Variants of a minibinder against the KEAP1 BTB domain

The starting design is a helical minibinder of 92 residues, modelled with its second and third helices against the BTB domain of human Kelch-like ECH-associated protein 1 (KEAP1). All structures and outcomes here come from computation, not from experiment.

Target sequence: CDVTLQVKYQDAPAAQFMAHKVVLASSSPVFKAMFTNGLREQGMEVVSIEGIHPKVMERLIEFAYTASISMGE

Starting design: PPLLTRRRARELARAAVRAWRRLGGSERRNRGIERMLREIYDEFPPVLAVEAFANVLRFLFPPSKDLHRLLRLLREEAREGRKAEEAAKKNN

Computed backbone of the complex, before any changes:
Amino acid sequence: CDVTLQVKYQDAPAAQFMAHKVVLASSSPVFKAMFTNGLREQGMEVVSIEGIHPKVMERLIEFAYTASISMGE
Amino acid sequence: PPLLTRRRARELARAAVRAWRRLGGSERRNRGIERMLREIYDEFPPVLAVEAFANVLRFLFPPSKDLHRLLRLLREEAREGRKAEEAAKKNN
Repeated sequence: CDVTLQVKYQDAPAAQFMAHKVVLASSSPVFKAMFTNGLREQGMEVVSIEGIHPKVMERLIEFAYTASISMGE
Repeated sequence: PPLLTRRRARELARAAVRAWRRLGGSERRNRGIERMLREIYDEFPPVLAVEAFANVLRFLFPPSKDLHRLLRLLREEAREGRKAEEAAKKNN
């Protein structure tokens, strides 16, 4: 993994999600624009995301990985 | 002020599905998004669900006038629902 999403939403417990920038960017114009170190940058980028519930973010991430796998069909 | 009901949240989810079909995308991608919205509808109370609908669509579709119009509708519904919930608490 090359990105960690730190997600904070109101009073919900903060959450972190490790992911691959290429997978997220392929499914989301917002993620594509969000990655400041580019898709091939070495190391871990940490991105803070506010205003979205962690369970919703988890579902968005799962969607992105499912879409990436299904591209071969 | 009326509370945001589960029925209204479902109507908003269905309206969003109809609206974004005009934004494009493969049928499989669109079915995946619809499934995600249904899961959110089942999991969250109405105000949080409608907020989540807007967040999901914001992340998954490129900016456009039609998308921004849909996001504005969803965000306004959630904001009014939150006001109604706070008003109900104040009266209790």

Binder I33, M36, V56 and L60 together cover a target helix carrying R59, L60 and F63. Binder F59 sits in a hydrophobic pocket of target V30, F31, M57 and L60, and its backbone hydrogen-bonds to target S28. Binder F44 rests against target H53, K55 and V56, while binder E39 and E43 form salt bridges nearby. Each trial is compared with the parent sequence, the best design so far.

Q: Evaluate E43Q, E51Q, F59I and L60Q together: is the predicted binder better, worse or equivalent?

A: Far worse. Binder Q43 loses the salt bridges to target K55 and R59, I59 retains only target F31 in the pocket, and Q60 leaves target L60. Binder Q51 still hydrogen-bonds to target Y9. Lost charge pairing and thinner hydrophobic contact probably both contribute.

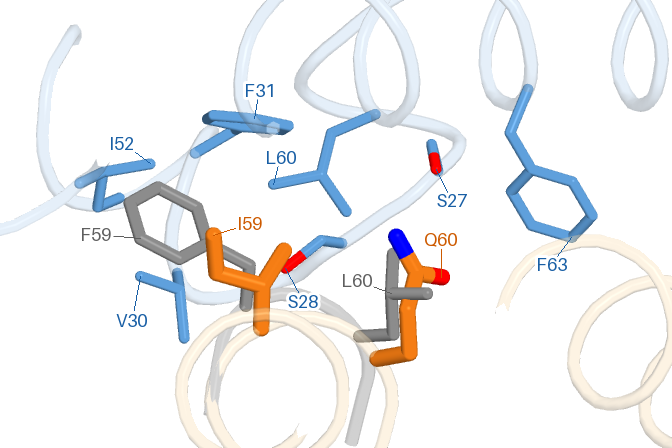
F59I and L60Q, with old side chains gray, new ones orange, and target residues including F31, L60 and F63 blue. Each close-up shows one of several predicted models, with close polar atoms joined by dashes; the text goes by what most predictions agree on, which may be fewer bonds.

Q: How would you characterise the predicted outcome of R29F, M36F, F59I and L60F?

A: Greatly impaired binding. The binder cannot be placed reliably, so its new contacts are unknown. Binder M36 and L60 both lie against target L60 and F63 in the parent sequence, and rigid rings may crowd that shared space.

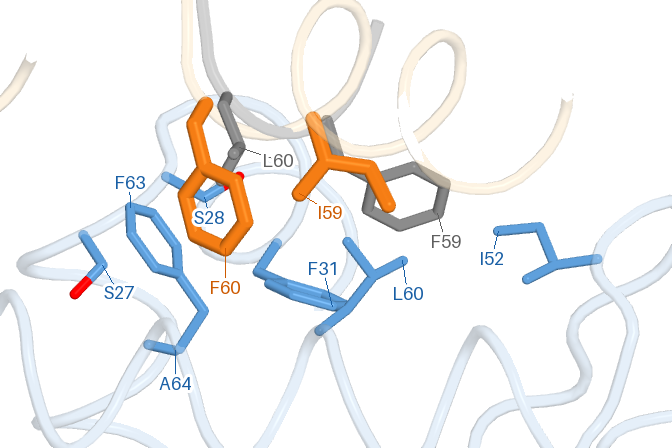
F59I and L60F, shown with target F31, I52, L60 and F63.

Q: Could you assess whether F44A and N55H make a better or a worse binder?

A: A worse binder is predicted. Binder H55 preserves the hydrogen bond to the target G51 backbone and the contact with target I52. In the binder loop, however, A44 no longer reaches target H53, K55 or V56, making removal of the large side chain the likelier cause.

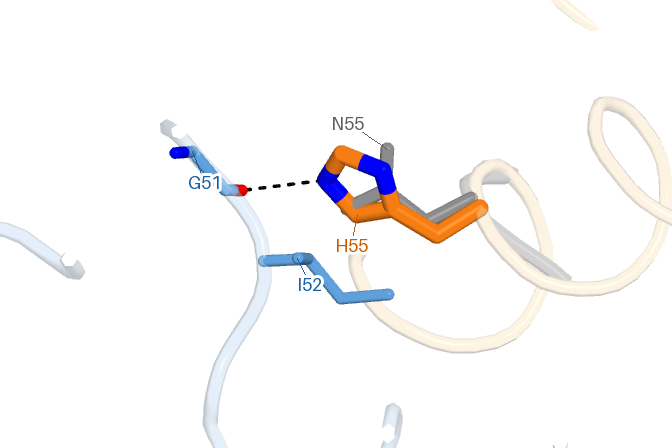
N55H beside target G51 and I52.

Q: If L48E, A52G, N55A and F61V went into the binder, would the complex be more or less stable?

A: About equally stable in the model. Binder E48 and G52 only graze target Y9 and V56, respectively, and A55 loses the hydrogen bond to target G51. Position 61 stays peripheral. New contacts, from binder I40 to target V56 and binder F59 to target M34 and I49, may compensate.

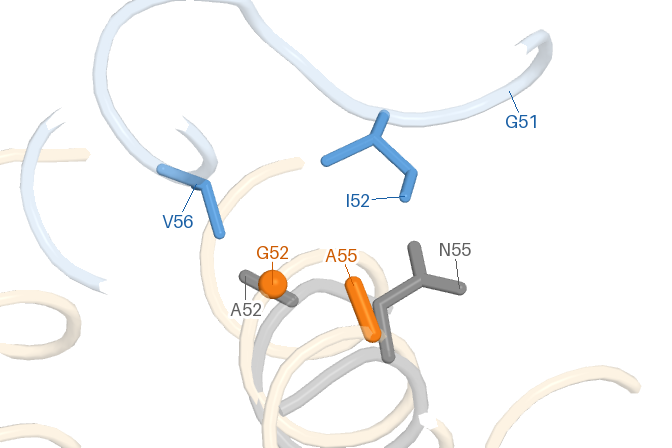
N55A and A52G, with target G51, I52 and V56.

Q: Is the interaction likely to be reinforced by R29Q, M36Y, R58I and P62R?

A: No, it is predicted to be severely undermined, and no dependable binding arrangement emerges. In the parent sequence, binder R29 hydrogen-bonds to the target S27 backbone, P62 meets target P29, and M36 fits among target R59, L60 and F63. Tyrosine may fit there less easily than flexible methionine, but the trial cannot single it out.

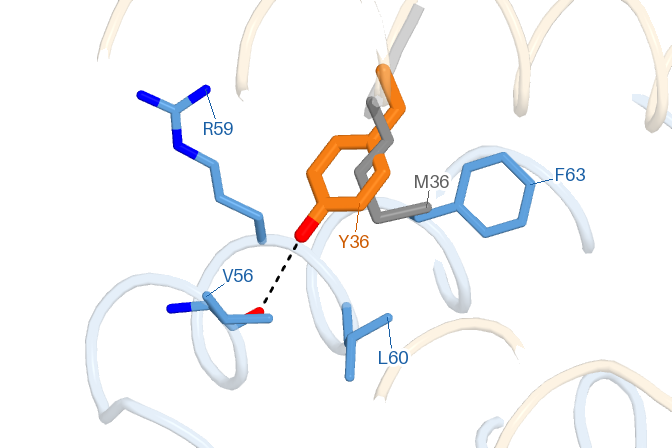
M36Y, with target V56, R59, L60 and F63.

Q: How do G32R, N55A, V56I and H68R look for binding?

A: Unremarkable, with predicted binding about unchanged. Binder R32 reaches target F63, T66 and A67 and hydrogen-bonds to the F63 backbone, while binder I56 adds target V56. Binder A55 gives up its hydrogen bond, and R68 stays off the interface. The added contacts bring no net benefit.

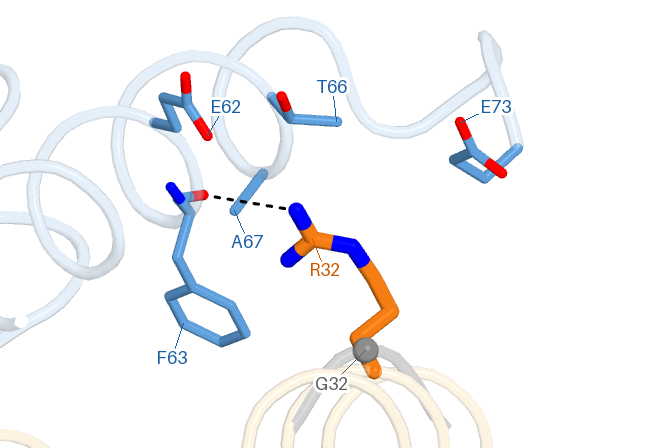
G32R near target F63, T66 and A67.

Q: Evaluate I33Y, E43W, V56W and P62V: better binder, worse binder or equivalent?

A: A far worse binder is predicted, with no trustworthy placement. Tryptophan at 43 cannot form the salt bridges to target K55 and R59, and at 56 it may be too bulky for the space valine occupies against target L60.

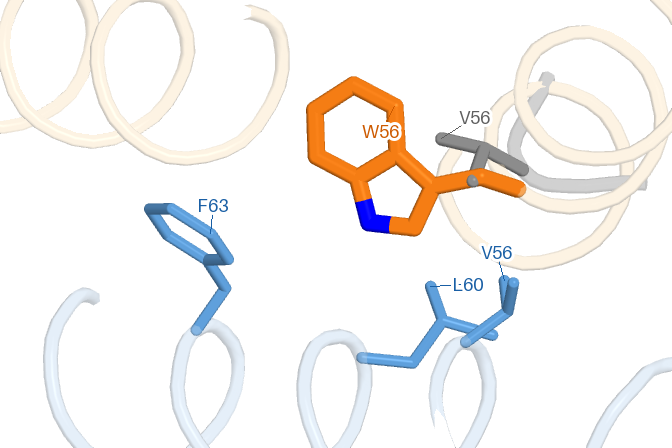
Binder V56W, with target V56, L60 and F63.

Q: What binding outcome is computed for F44M, A52G, N55A and F59L?

A: Improved binding, and all four mutations enter the parent sequence. Binder M44 keeps the contacts with target H53, K55 and V56. Binder L59 holds target V30, L60 and the S28 hydrogen bond but lets go of F31 and M57. Binder G52 and A55 also shed contacts, while I40 gains target V56 and L48 gains target H53. Smaller or more flexible side chains may let the helices settle better, though no mutation can take the credit alone.

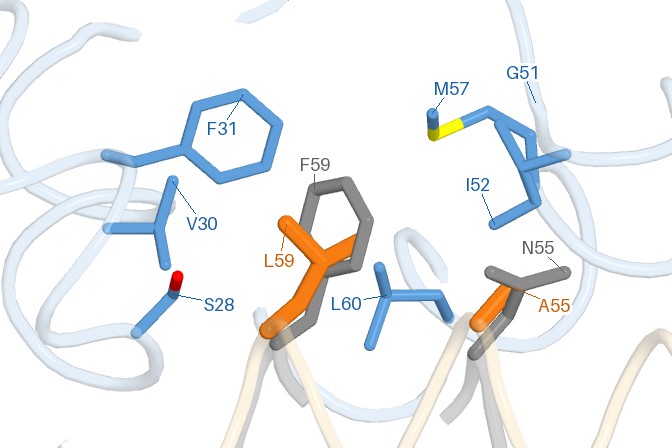
F59L and N55A, with target V30, F31, G51, I52 and L60.

Q: Could you judge whether R29W, E51V, L59G and R82G give a better or a worse binder?

A: A much worse binder, by prediction, whose position on the target is uncertain. Glycine at 59 leaves no side chain for the pocket. Binder V51 and G82 also lack the polar side chains that hydrogen-bond to target Y9 and Q10 in the parent sequence.

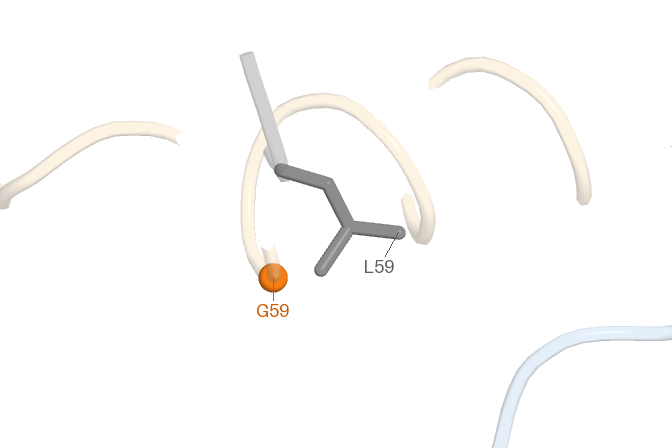
L59G, with the old binder laid onto the new pose and no target residue near enough to draw.

Q: With M36I, E39W, M44Y and L59E, would the complex be more or less stable?

A: It is expected to be far less stable, and no reliable complex is obtained. Binder E59 would bring a charge beside hydrophobic target V30 and L60, and W39 cannot form a salt bridge with target R59. Either could be costly, as could the other mutations.

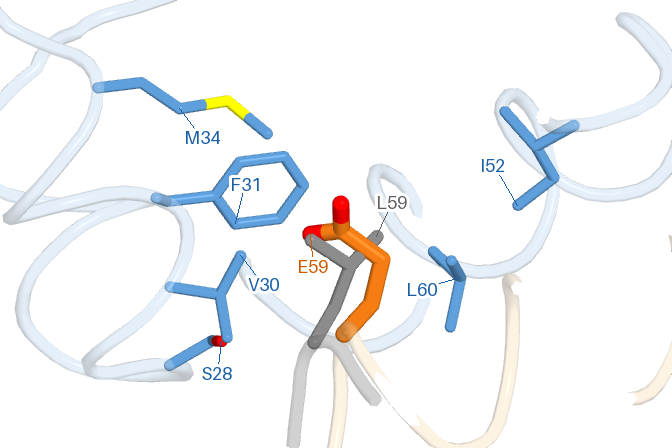
L59E, with target V30, F31, M34 and L60.

Q: Are L60V and R82H likely to reinforce the interaction?

A: No, the prediction leaves it much as it is. The shorter binder V60 keeps target F63 but loses target L60, and binder H82 drops the hydrogen bond to target Q10. Neither lost contact seems essential here.

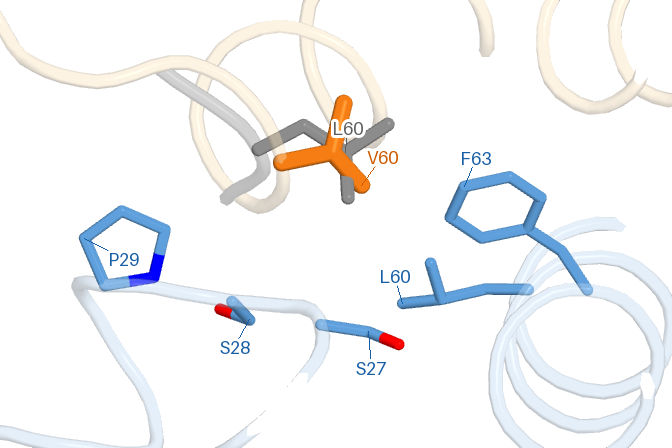
Binder L60V, with target S27, L60 and F63.

Q: How does binding look with L48H and P62M?

A: Poor; predicted binding deteriorates. Binder H48 trades target H53 for contact and a hydrogen bond with target Y9, and binder M62 rests more fully against target P29. Binder M44 loses target K55, but the contacts do not clearly explain the decline.

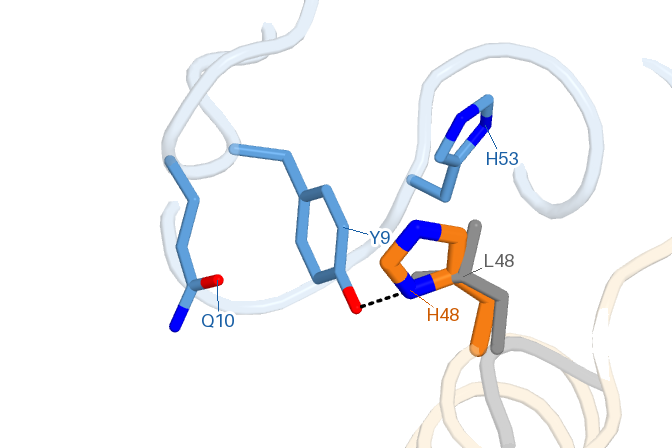
L48H, with target Y9, Q10 and H53.

Q: Evaluate F61A alone: better, worse or equivalent?

A: Slightly better in predicted binding, so it joins the parent sequence. Both side chains only brush target P29. Binder R58 gains a hydrogen bond to the target E50 backbone and binder L60 meets target S28, suggesting a small indirect adjustment around the loop.

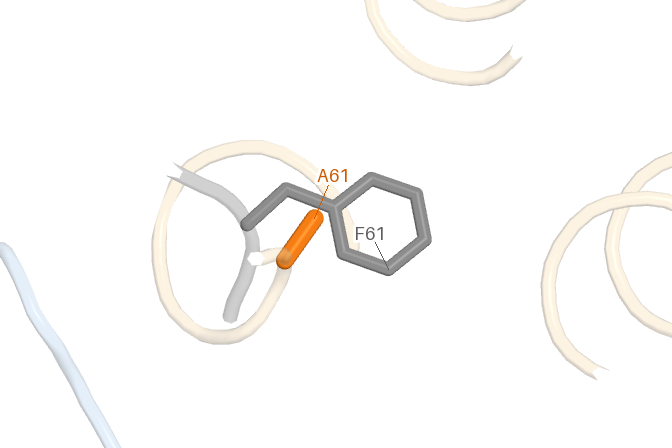
F61A, with no target residue close enough to be shown.

Q: How would you characterise binding after P2R and I33F?

A: It is predicted to improve, and both mutations are carried forward. Binder F33 lies against target F63, as isoleucine does, and binder W20 now joins it. Binder I40 gains target R59, and binder V56 regains target L60. An aromatic cluster is a plausible explanation because binder R2 makes no lasting contact, although neither mutation is tested alone.

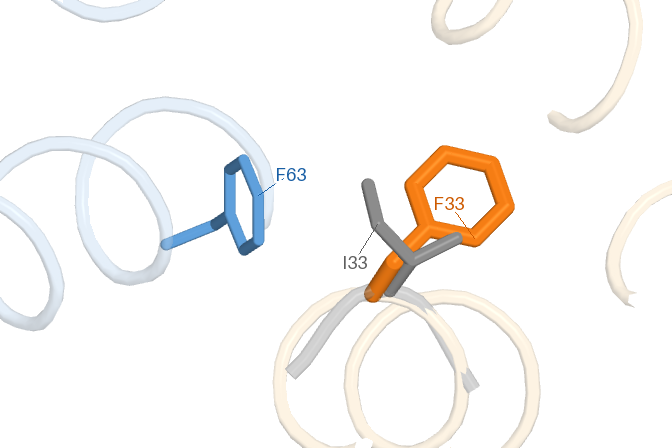
I33F beside target F63.

Q: Could you assess whether L48E and L59F make this binder better or worse?

A: Neither; predicted binding stays comparable. Binder F59 adds target F31 and I52, but E48 leaves target H53, and binder W20 and F33 lose target F63. Gains in the pocket may be offset by those losses.

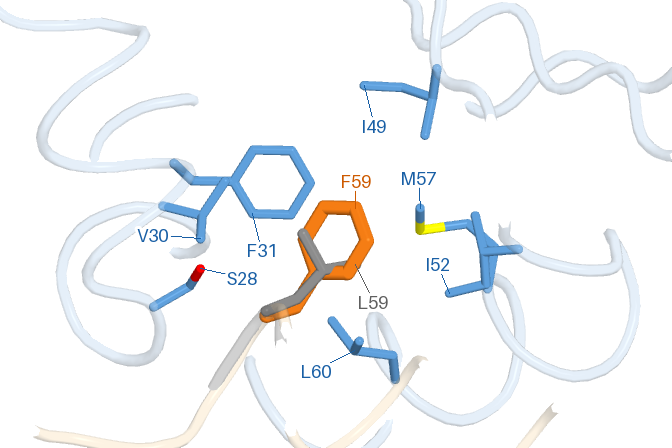
L59F among target V30, F31, I52 and L60.

Q: If E51S, A55M, L59W and R82E went in, would the complex be more or less stable?

A: Less stable, as modelled. Binder M55 adds target Y9 and V56, and W59 spreads to target F31, M34, I49 and M57. Yet binder S51 and E82 lose the hydrogen bonds to target Y9 and Q10, and binder F33, I40 and L48 each give up contact. The extra bulk may shift the helices, or the polar losses may outweigh the fuller pocket.

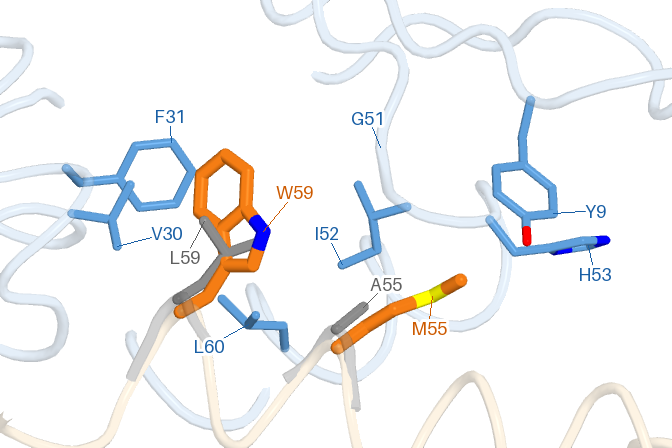
L59W and A55M, with target Y9, V30, F31, I52 and L60.

Q: Is the interaction likely to be reinforced by W20Y, G32L, E39S and K90A?

A: No, it is expected to stay about the same. Binder L32 covers target F63, T66 and A67, while Y20 largely withdraws from target F63. Binder S39 replaces the salt bridge to target R59 with a hydrogen bond and removes a negative charge near target E62. Position 90 stays clear of the target. These exchanges may cancel out.

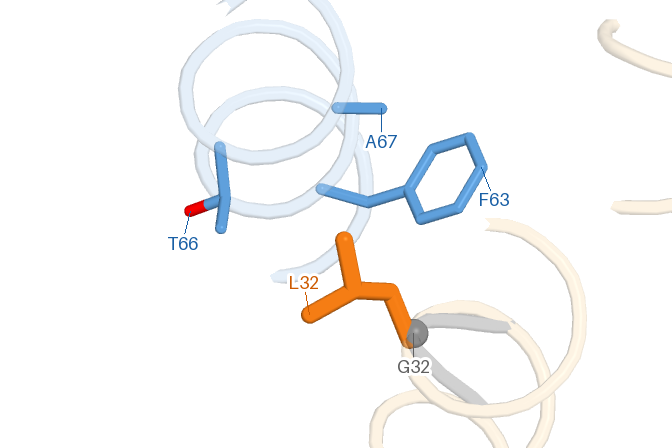
G32L, with target F63, T66 and A67.

The best design overall carries P2R, I33F, F44M, A52G, N55A, F59L and F61A. Its interface is modelled with confidence, and its predicted binding is far better than that of the start.

Final design: PRLLTRRRARELARAAVRAWRRLGGSERRNRGFERMLREIYDEMPPVLAVEGFAAVLRLLAPPSKDLHRLLRLLREEAREGRKAEEAAKKNN

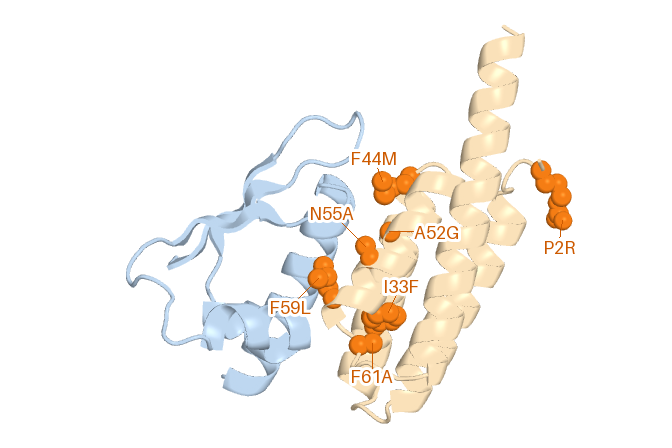
The final complex, with the target pale blue, the binder pale orange and side chains that differ from the start as orange spheres.

The predictions favor a well-fitted hydrophobic face over sheer bulk. Binder position 59 suits leucine or phenylalanine against target V30 and L60, and position 44 suits methionine or phenylalanine against target H53, K55 and V56. Around target F63, the best design places aromatic W20 and F33 alongside nonpolar M36 and L60, with valine tolerated at 60. Binder I40 and V56 complete this face. Small residues are accommodated at 52 and 55, and alanine is slightly favored at 61.

At the polar rim, the favored design pairs binder E39 and E43 with target R59 and binder E51 with target Y9, though serine at 39 is tolerated. The predictions argue against alanine at 44, glutamine at 60, rings at 36, 56 or 60, loss of the acid at 43, and glycine, glutamate, isoleucine or tryptophan at 59. Each of these appears only alongside other mutations, so they are choices to avoid provisionally.